# Varying a helical minibinder against a bacterial thioesterase

Our target was a bacterial thioesterase, or possibly one domain of it. The site in question was mostly loops, with an arginine-rich region alongside a largely uncharged stretch.

Here is the target: MSCSGIMKIPEGYQLFEYVDPFEDLVGPLCFKETGTGDLIFAFEAGPRHANTSGKIHGGMLMTFADFALCLTAIHGLPGERCVTVSLNCEFTAPGEVGDFIQSTAKVVRRTRSLAFVRGEIMAEKRILLNYSAIVKRLPRTNAQRRDKLS

And here is the 66-residue starting binder: SKKLIRRVYRRIVDALYDAKDNAVDAIREAGGGKKTPEVERALDAVEDANYATVRAVYRAYMRALQ

Two binder helices met the site. On the first, Tyr9 and Val13 rested against target Pro78, while Asp14 and Tyr17 engaged target Arg140. On the second, acidic side chains faced target Arg112 and Arg137, and later turns covered the target loop from His75 to Leu77.

All the structures and effects I describe were computed rather than measured, and real binding may differ. Each design was compared with the reference, meaning the best design up to that point, initially the starting binder.

## Tyrosine 9 to threonine

According to the prediction, tyrosine 9 to threonine made the binder worse at holding the target. The ring had lain against target Pro78, and without it the binder could not be placed reliably. Aromatic rings stack well on proline, and threonine was probably too short to substitute.

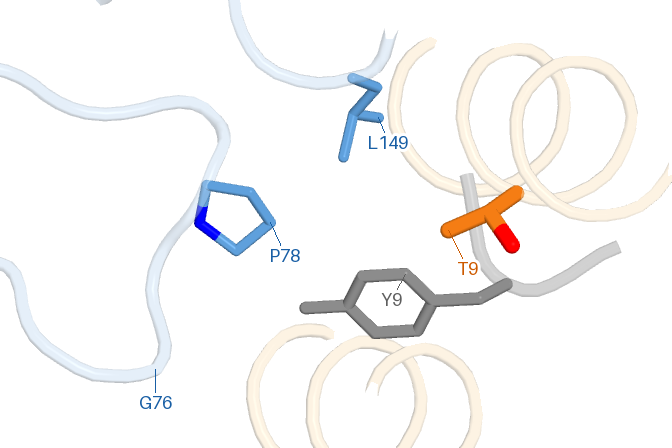
Binder tyrosine 9 to threonine near target Gly76, Pro78 and Leu149, with the old side chain gray, the new one orange and target residues blue. In every panel, a dashed line is a polar contact in that particular model; only those that persist from model to model count as bonds in the text.

## Arginine 55 to glutamate

On the second helix, arginine 55 to glutamate seemed to hurt predicted binding. Arginine had hydrogen-bonded to the backbone of target His75 and covered Gly76 and Leu77. The variant had no dependable binding arrangement, so I can only suggest that a negative charge suited this loop poorly.

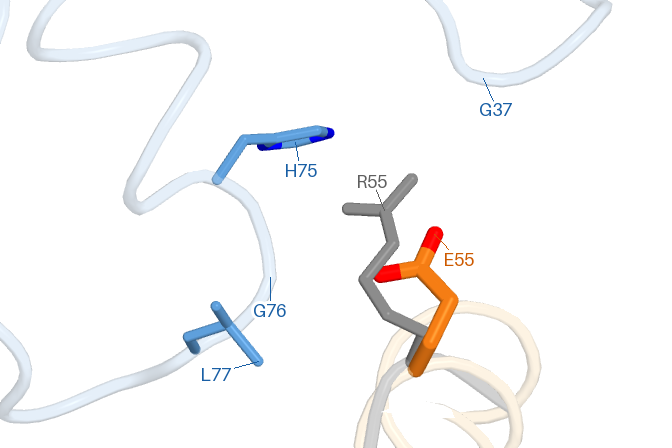
Binder arginine 55 to glutamate, overlaid on the earlier pose beside target His75, Gly76 and Leu77.

## Tyrosine 58 to leucine

Relative to the reference, tyrosine 58 to leucine weakened the modelled association. This second-helix tyrosine had hydrogen-bonded to target Glu33 and leaned on Glu33, His75 and Gly76. Leucine offers neither a hydroxyl nor a flat ring, which may be why the binder's placement became uncertain.

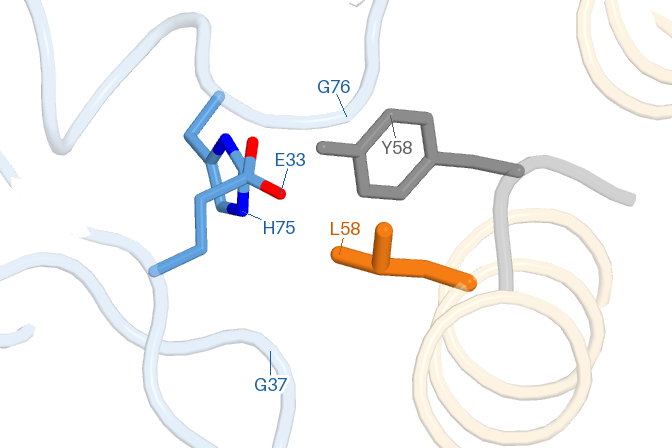
Binder tyrosine 58 to leucine, with target Glu33, His75 and Gly76.

## Glutamate 47 to aspartate

Glutamate 47 to aspartate was predicted to make the binder far better at holding the target. This second-helix position kept its salt bridge to target Arg137 and its packing against Arg112, and added a bridge to Arg110, as did binder Asp48. With the same charge and one carbon fewer, aspartate perhaps fitted more snugly among the arginines. This design became the reference.

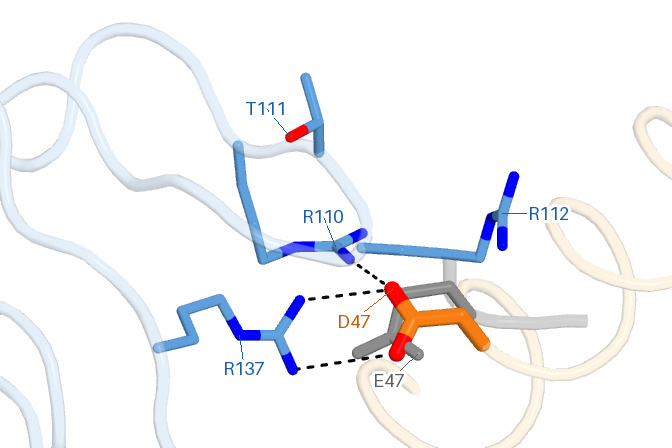
Binder glutamate 47 to aspartate among target Arg110, Arg112 and Arg137.

## Arginine 10 to aspartate and tyrosine 51 to valine

Together, arginine 10 to aspartate and tyrosine 51 to valine appeared to help computed binding. On the first helix, Arg10 had only grazed target Asp147; Asp10 rested against target Ala143, though close to Asp147's like charge. On the second, Val51 kept tyrosine's contact with target Arg110 but lost Leu77.

Binder Lys20 no longer sat near the like charge of target Arg137, yet both new salt bridges to Arg110 disappeared. These mixed contacts did not clearly explain the gain, and neither mutation was tested alone. Both were carried forward.

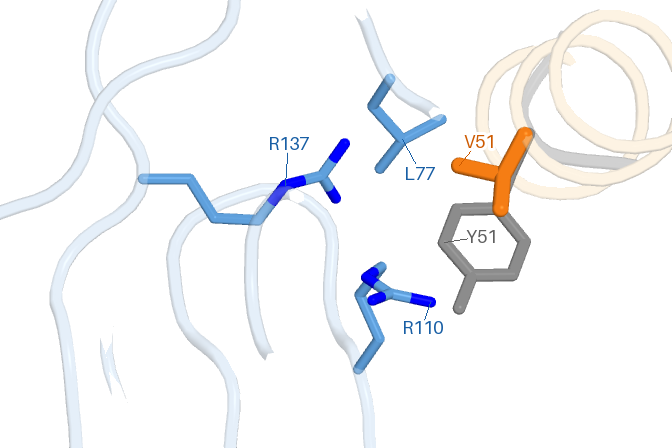
Binder tyrosine 51 to valine, with target Leu77, Arg110 and Arg137.

## Aspartate 47 to leucine

Against this new reference, aspartate 47 to leucine greatly weakened the predicted association. Aspartate had paired with target Arg137 and pressed against Arg112; with leucine, no trustworthy arrangement emerged. Leucine cannot offset positive charge, so I infer that this spot favored an acid, especially a short one.

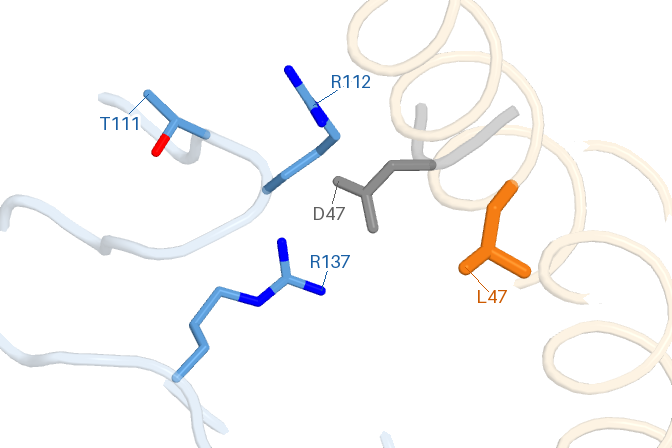
Binder aspartate 47 to leucine, overlaid on the earlier pose beside target Arg112 and Arg137.

## Aspartate 44 to glycine

In the prediction, aspartate 44 to glycine loosened the binder's hold. A second-helix salt bridge to target Arg112 dwindled to a glancing contact. The binder shifted, and its Asp14 traded target Arg140 for Arg146. Besides removing a charge, glycine may have made the helix less stable.

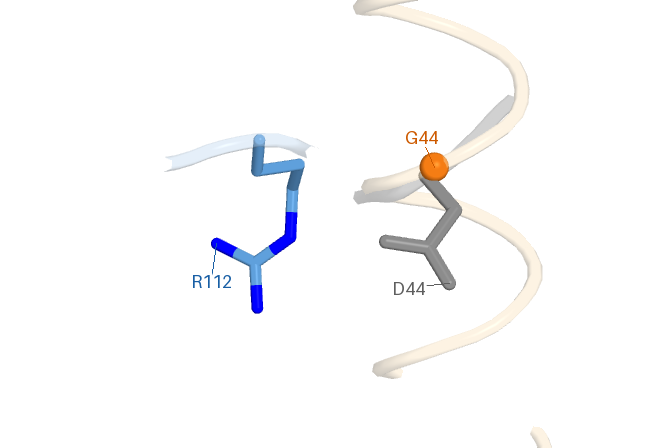
Binder aspartate 44 to glycine beside target Arg112.

## Tyrosine 9 to isoleucine

Tyrosine 9 to isoleucine seemed to hurt modelled binding badly. Isoleucine did not maintain the contact with target Pro78, the binder moved, and its Asp14 and Tyr17 lost target Arg140. Taken with threonine, this suggested that the ring's reach and shape mattered more than greasiness alone.

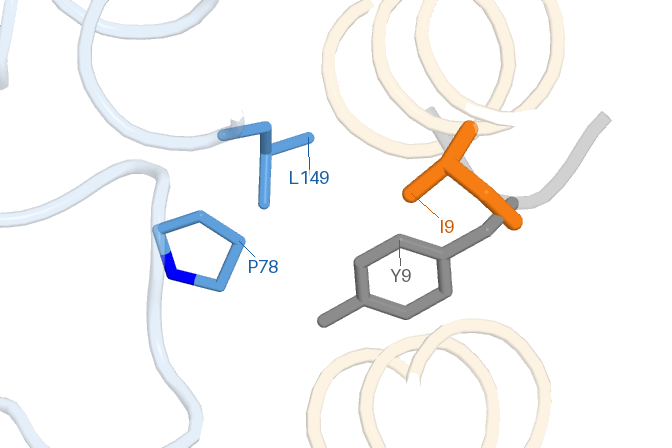
Binder tyrosine 9 to isoleucine, with target Pro78 and Leu149.

## Tyrosine 17 to methionine

Compared with the reference, tyrosine 17 to methionine weakened the computed association. This first-helix tyrosine had hydrogen-bonded to target Glu80 and lain against Glu80 and Arg140. Methionine merely brushed target Gly79 and Arg145, and as the binder shifted, its Asp14 lost Arg140 too. The ring may have held that arginine in place.

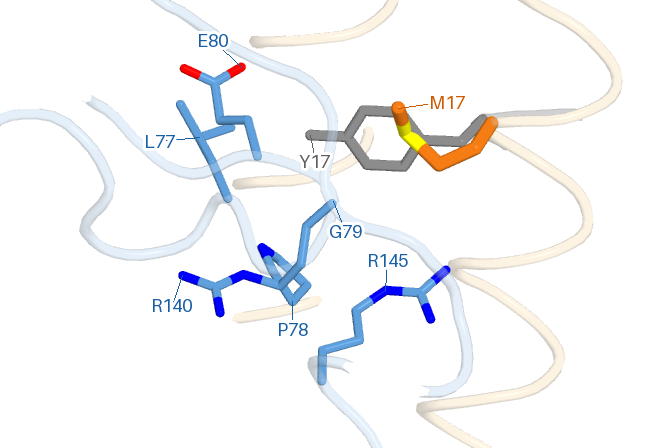
Binder tyrosine 17 to methionine, with target Gly79, Glu80, Arg140 and Arg145.

## Tyrosine 17 to asparagine

According to the prediction, tyrosine 17 to asparagine made the binder far worse at holding the target. No lasting contact replaced those with target Glu80 and Arg140, and binder Asp14 again lost its salt bridge. Small, polar asparagine presumably offered even less packing surface than methionine.

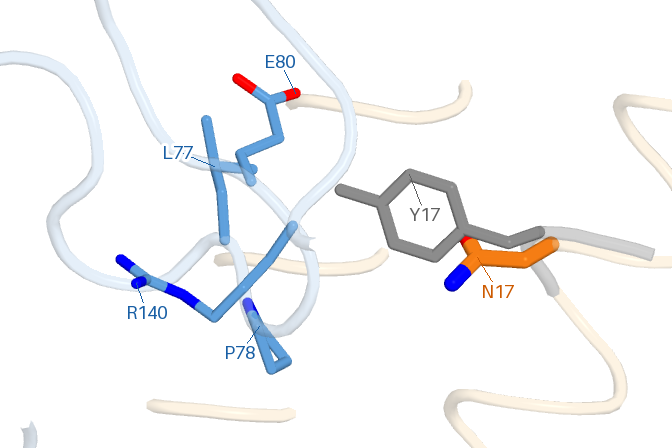
Binder tyrosine 17 to asparagine, with target Glu80 and Arg140.

## Valine 13 to glutamate

Valine 13 to glutamate looked very harmful to predicted binding. Notice that glutamate still touched target Pro78, and even added a hydrogen bond to the Gly79 backbone and a salt bridge to Arg145. But the binder shifted: its Asp14 and Tyr17 lost target Arg140, and its Tyr58 lost the hydrogen bond to target Glu33. The local gains apparently cost more valuable contacts elsewhere.

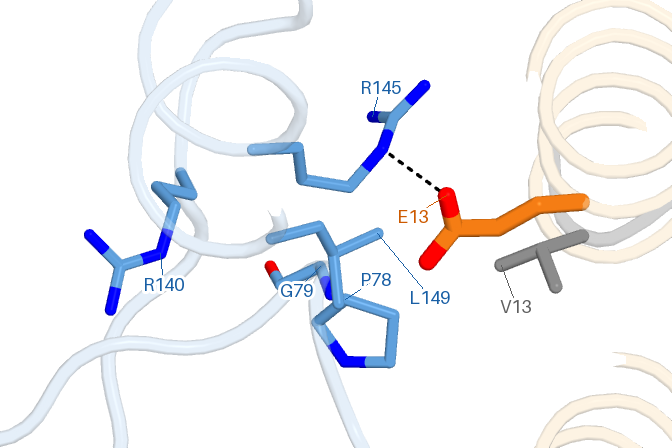
Binder valine 13 to glutamate, with target Pro78, Gly79, Arg140 and Arg145.

## Aspartate 14 to glutamate and tyrosine 58 to asparagine

Relative to the reference, aspartate 14 to glutamate with tyrosine 58 to asparagine weakened the modelled association. Position 14 let go of target Arg140 and Asn142, while position 58 lost target Glu33 and His75, keeping only Gly76. The displaced binder formed salt bridges from its Arg6 to target Glu17 and its Asp10 to target Arg145, evidently without compensating. Either mutation could have been responsible.

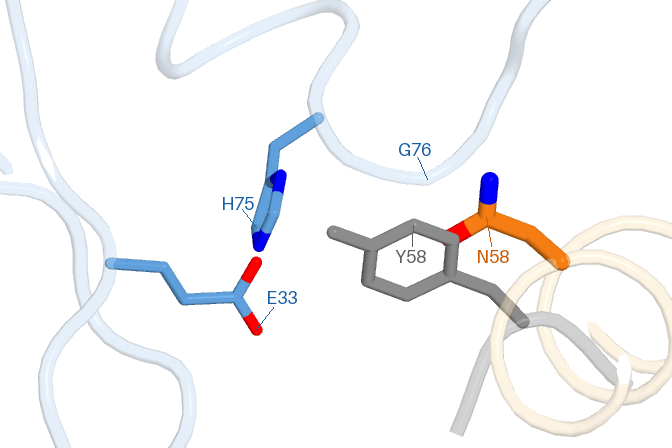
Binder tyrosine 58 to asparagine, with target Glu33, His75 and Gly76.

## Arginine 55 to leucine

Arginine 55 to leucine was predicted to improve the binder's hold. Leucine gave up the hydrogen bond to the target His75 backbone but stayed against Gly76 and Leu77, and it removed a positive charge near target Arg110. Nonpolar packing seemed to suit this spot better than either charge, consistent with the earlier glutamate. This design became the reference.

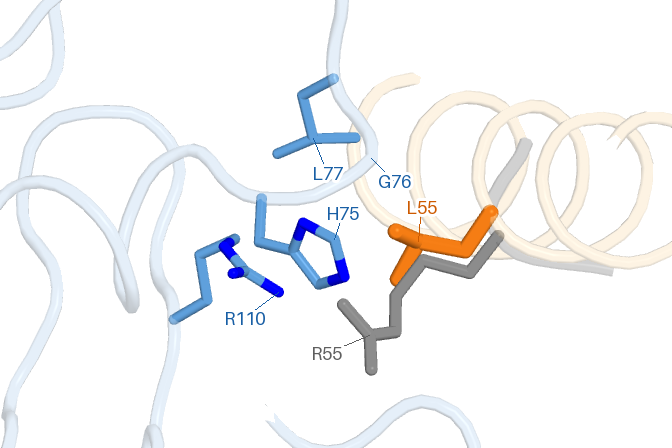
Binder arginine 55 to leucine, with target His75, Gly76, Leu77 and Arg110.

## Tyrosine 17 to glutamate and glutamate 40 to aspartate

Tyrosine 17 to glutamate with glutamate 40 to aspartate seemed to hurt computed binding severely. Tyr17 had rested on target Arg140, and second-helix Glu40 had paired with target Arg112; the variant could not be positioned with confidence. Earlier designs made the lost ring a plausible cause, though this pair did not isolate it.

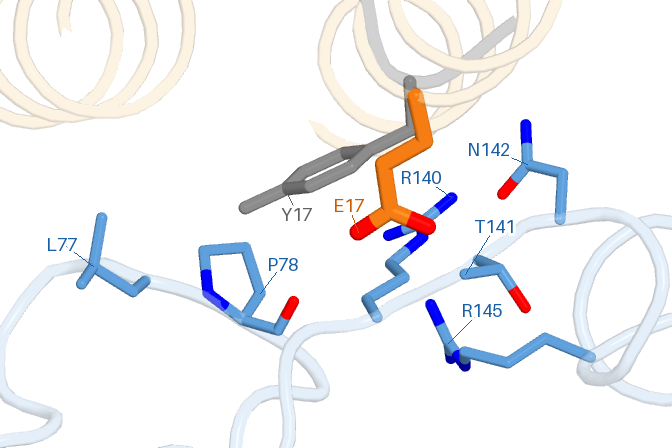
Binder tyrosine 17 to glutamate, overlaid on the earlier pose near target Pro78, Arg140 and Asn142.

## Aspartate 21 to serine and leucine 55 to glutamine

Against the reference, aspartate 21 to serine with leucine 55 to glutamine weakened the predicted association. First-helix Asp21 had touched target Thr141 and hydrogen-bonded to the Asn142 backbone. Serine did neither, and binder Asp14 lost target Arg140 and Asn142. Gln55 kept leucine's packing and regained the bond to target His75, so the damage may have been on the first helix, although both mutations remained suspects.

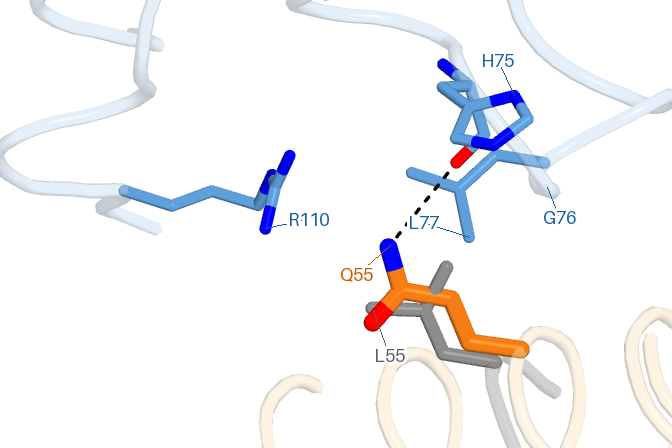
Binder leucine 55 to glutamine, with target His75, Gly76 and Leu77.

## Glutamate 40 to phenylalanine and aspartate 44 to tryptophan

In the prediction, glutamate 40 to phenylalanine with aspartate 44 to tryptophan left the binder worse at holding the target. Both acids had formed salt bridges with target Arg112. Aromatic rings can stack on arginine, but these only skimmed the target, suggesting that charge pairing served better here.

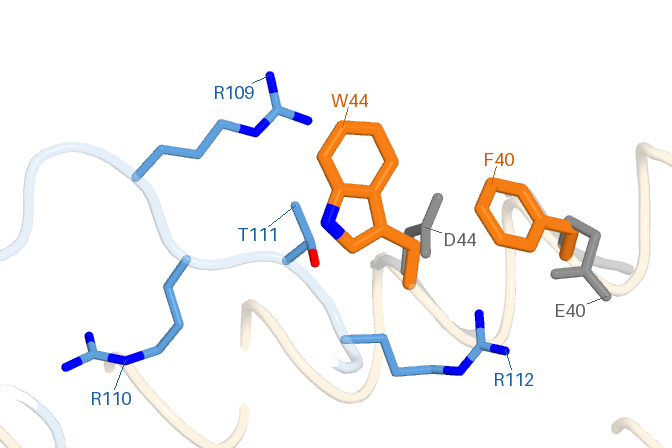
Binder glutamate 40 to phenylalanine and aspartate 44 to tryptophan beside target Arg109 through Arg112.

## Aspartate 48 to threonine

Aspartate 48 to threonine seemed about neutral for modelled binding. By now this second-helix aspartate only grazed target Arg110, and threonine made no persistent contact, so there was probably little to lose. The reference kept Asp48.

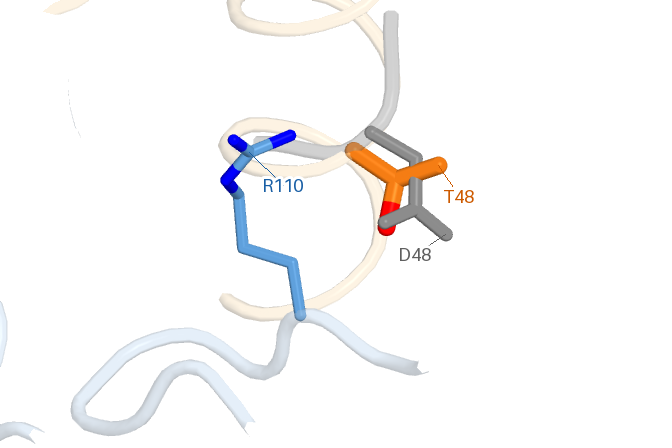
Binder aspartate 48 to threonine near target Arg110.

## Aspartate 18 to lysine and glutamate 40 to aspartate

Relative to the reference, aspartate 18 to lysine with glutamate 40 to aspartate weakened the computed association. Position 40 retained its salt bridge to target Arg112. On the first helix, however, positions 18 and 14 lost their hydrogen bonds to target Asn142, and Asp21 lost target Thr141. Lysine may have suited this arginine-bearing loop poorly, but it was never tested alone.

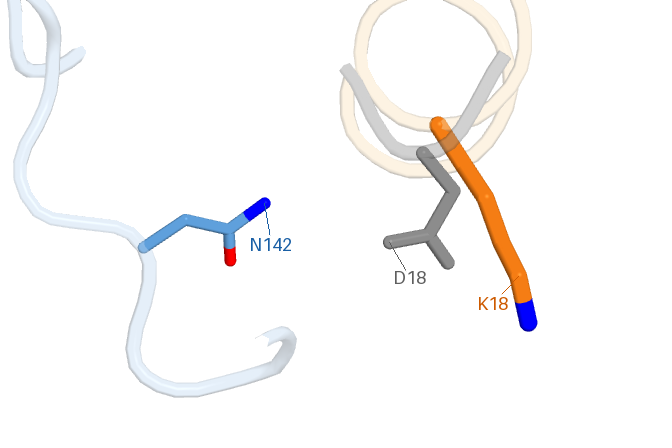
Binder aspartate 18 to lysine beside target Asn142.

## Aspartate 14 to tryptophan and aspartate 18 to serine

Aspartate 14 to tryptophan with aspartate 18 to serine was predicted to worsen the binder's hold. Both aspartates had hydrogen-bonded to target Asn142, and Asp14 had also paired with target Arg140; neither replacement found a steady partner. Binder Tyr17 switched from target Arg140 to Gly79, and binder Asp21 lost its contacts too. These residues appeared to work as a network, though the two mutations' effects could not be separated.

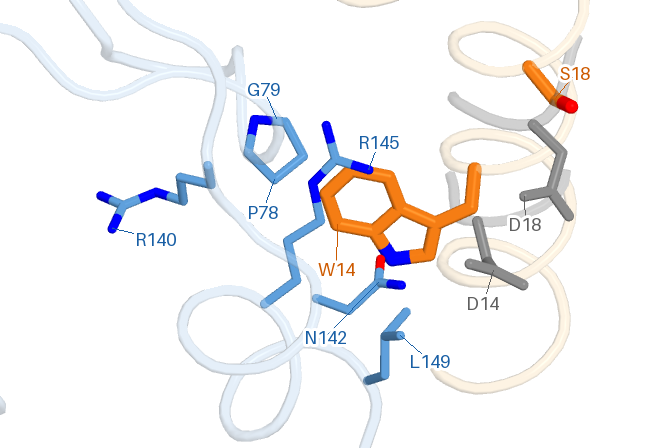
Binder aspartate 14 to tryptophan and aspartate 18 to serine, with target Gly79, Arg140 and Asn142.

## What this target wanted from a binder

The best design overall carried arginine 10 to aspartate, glutamate 47 to aspartate, tyrosine 51 to valine and arginine 55 to leucine. It was predicted to bind far better than the start, with a confidently modelled interface.

Here is its sequence: SKKLIRRVYDRIVDALYDAKDNAVDAIREAGGGKKTPEVERALDAVDDANVATVLAVYRAYMRALQ

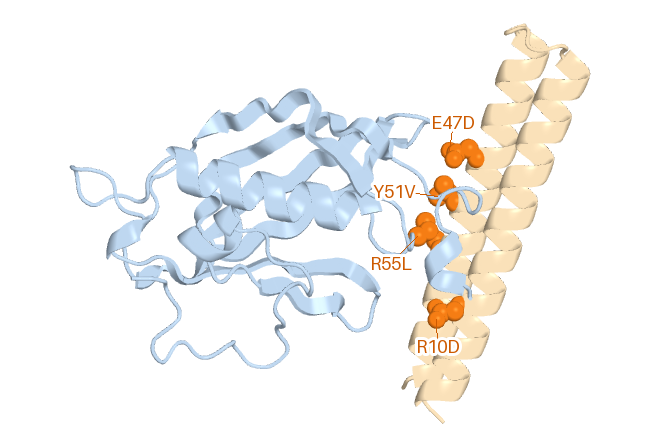
The whole final complex, with the target pale blue, the binder pale orange and side chains that differ from the start as orange spheres.

So what should you take away? The predictions favored acids facing the target's arginines. On the second helix, that meant Glu40 and Asp44 against target Arg112, and above all a short aspartate at 47 against target Arg137. On the first, Asp14, Asp18 and Asp21 held the target loop from Arg140 to Asn142, with binder Tyr17 lying against Arg140.

Along target His75 to Pro78, they favored uncharged packing: binder Val13, Leu55 and the unvaried Val54, plus Tyr58, which also reached target Glu33. Tyrosine was preferred at binder position 9 too, although it was not among the final contacts, while position 48 tolerated threonine.

They argued against replacing those three tyrosines, putting glutamate at binder positions 13 or 55, or trading the interface acids for hydrophobic, tiny or positive side chains. Nor did they reward a new hydrogen bond or salt bridge that came at the expense of the contacts around target Arg140.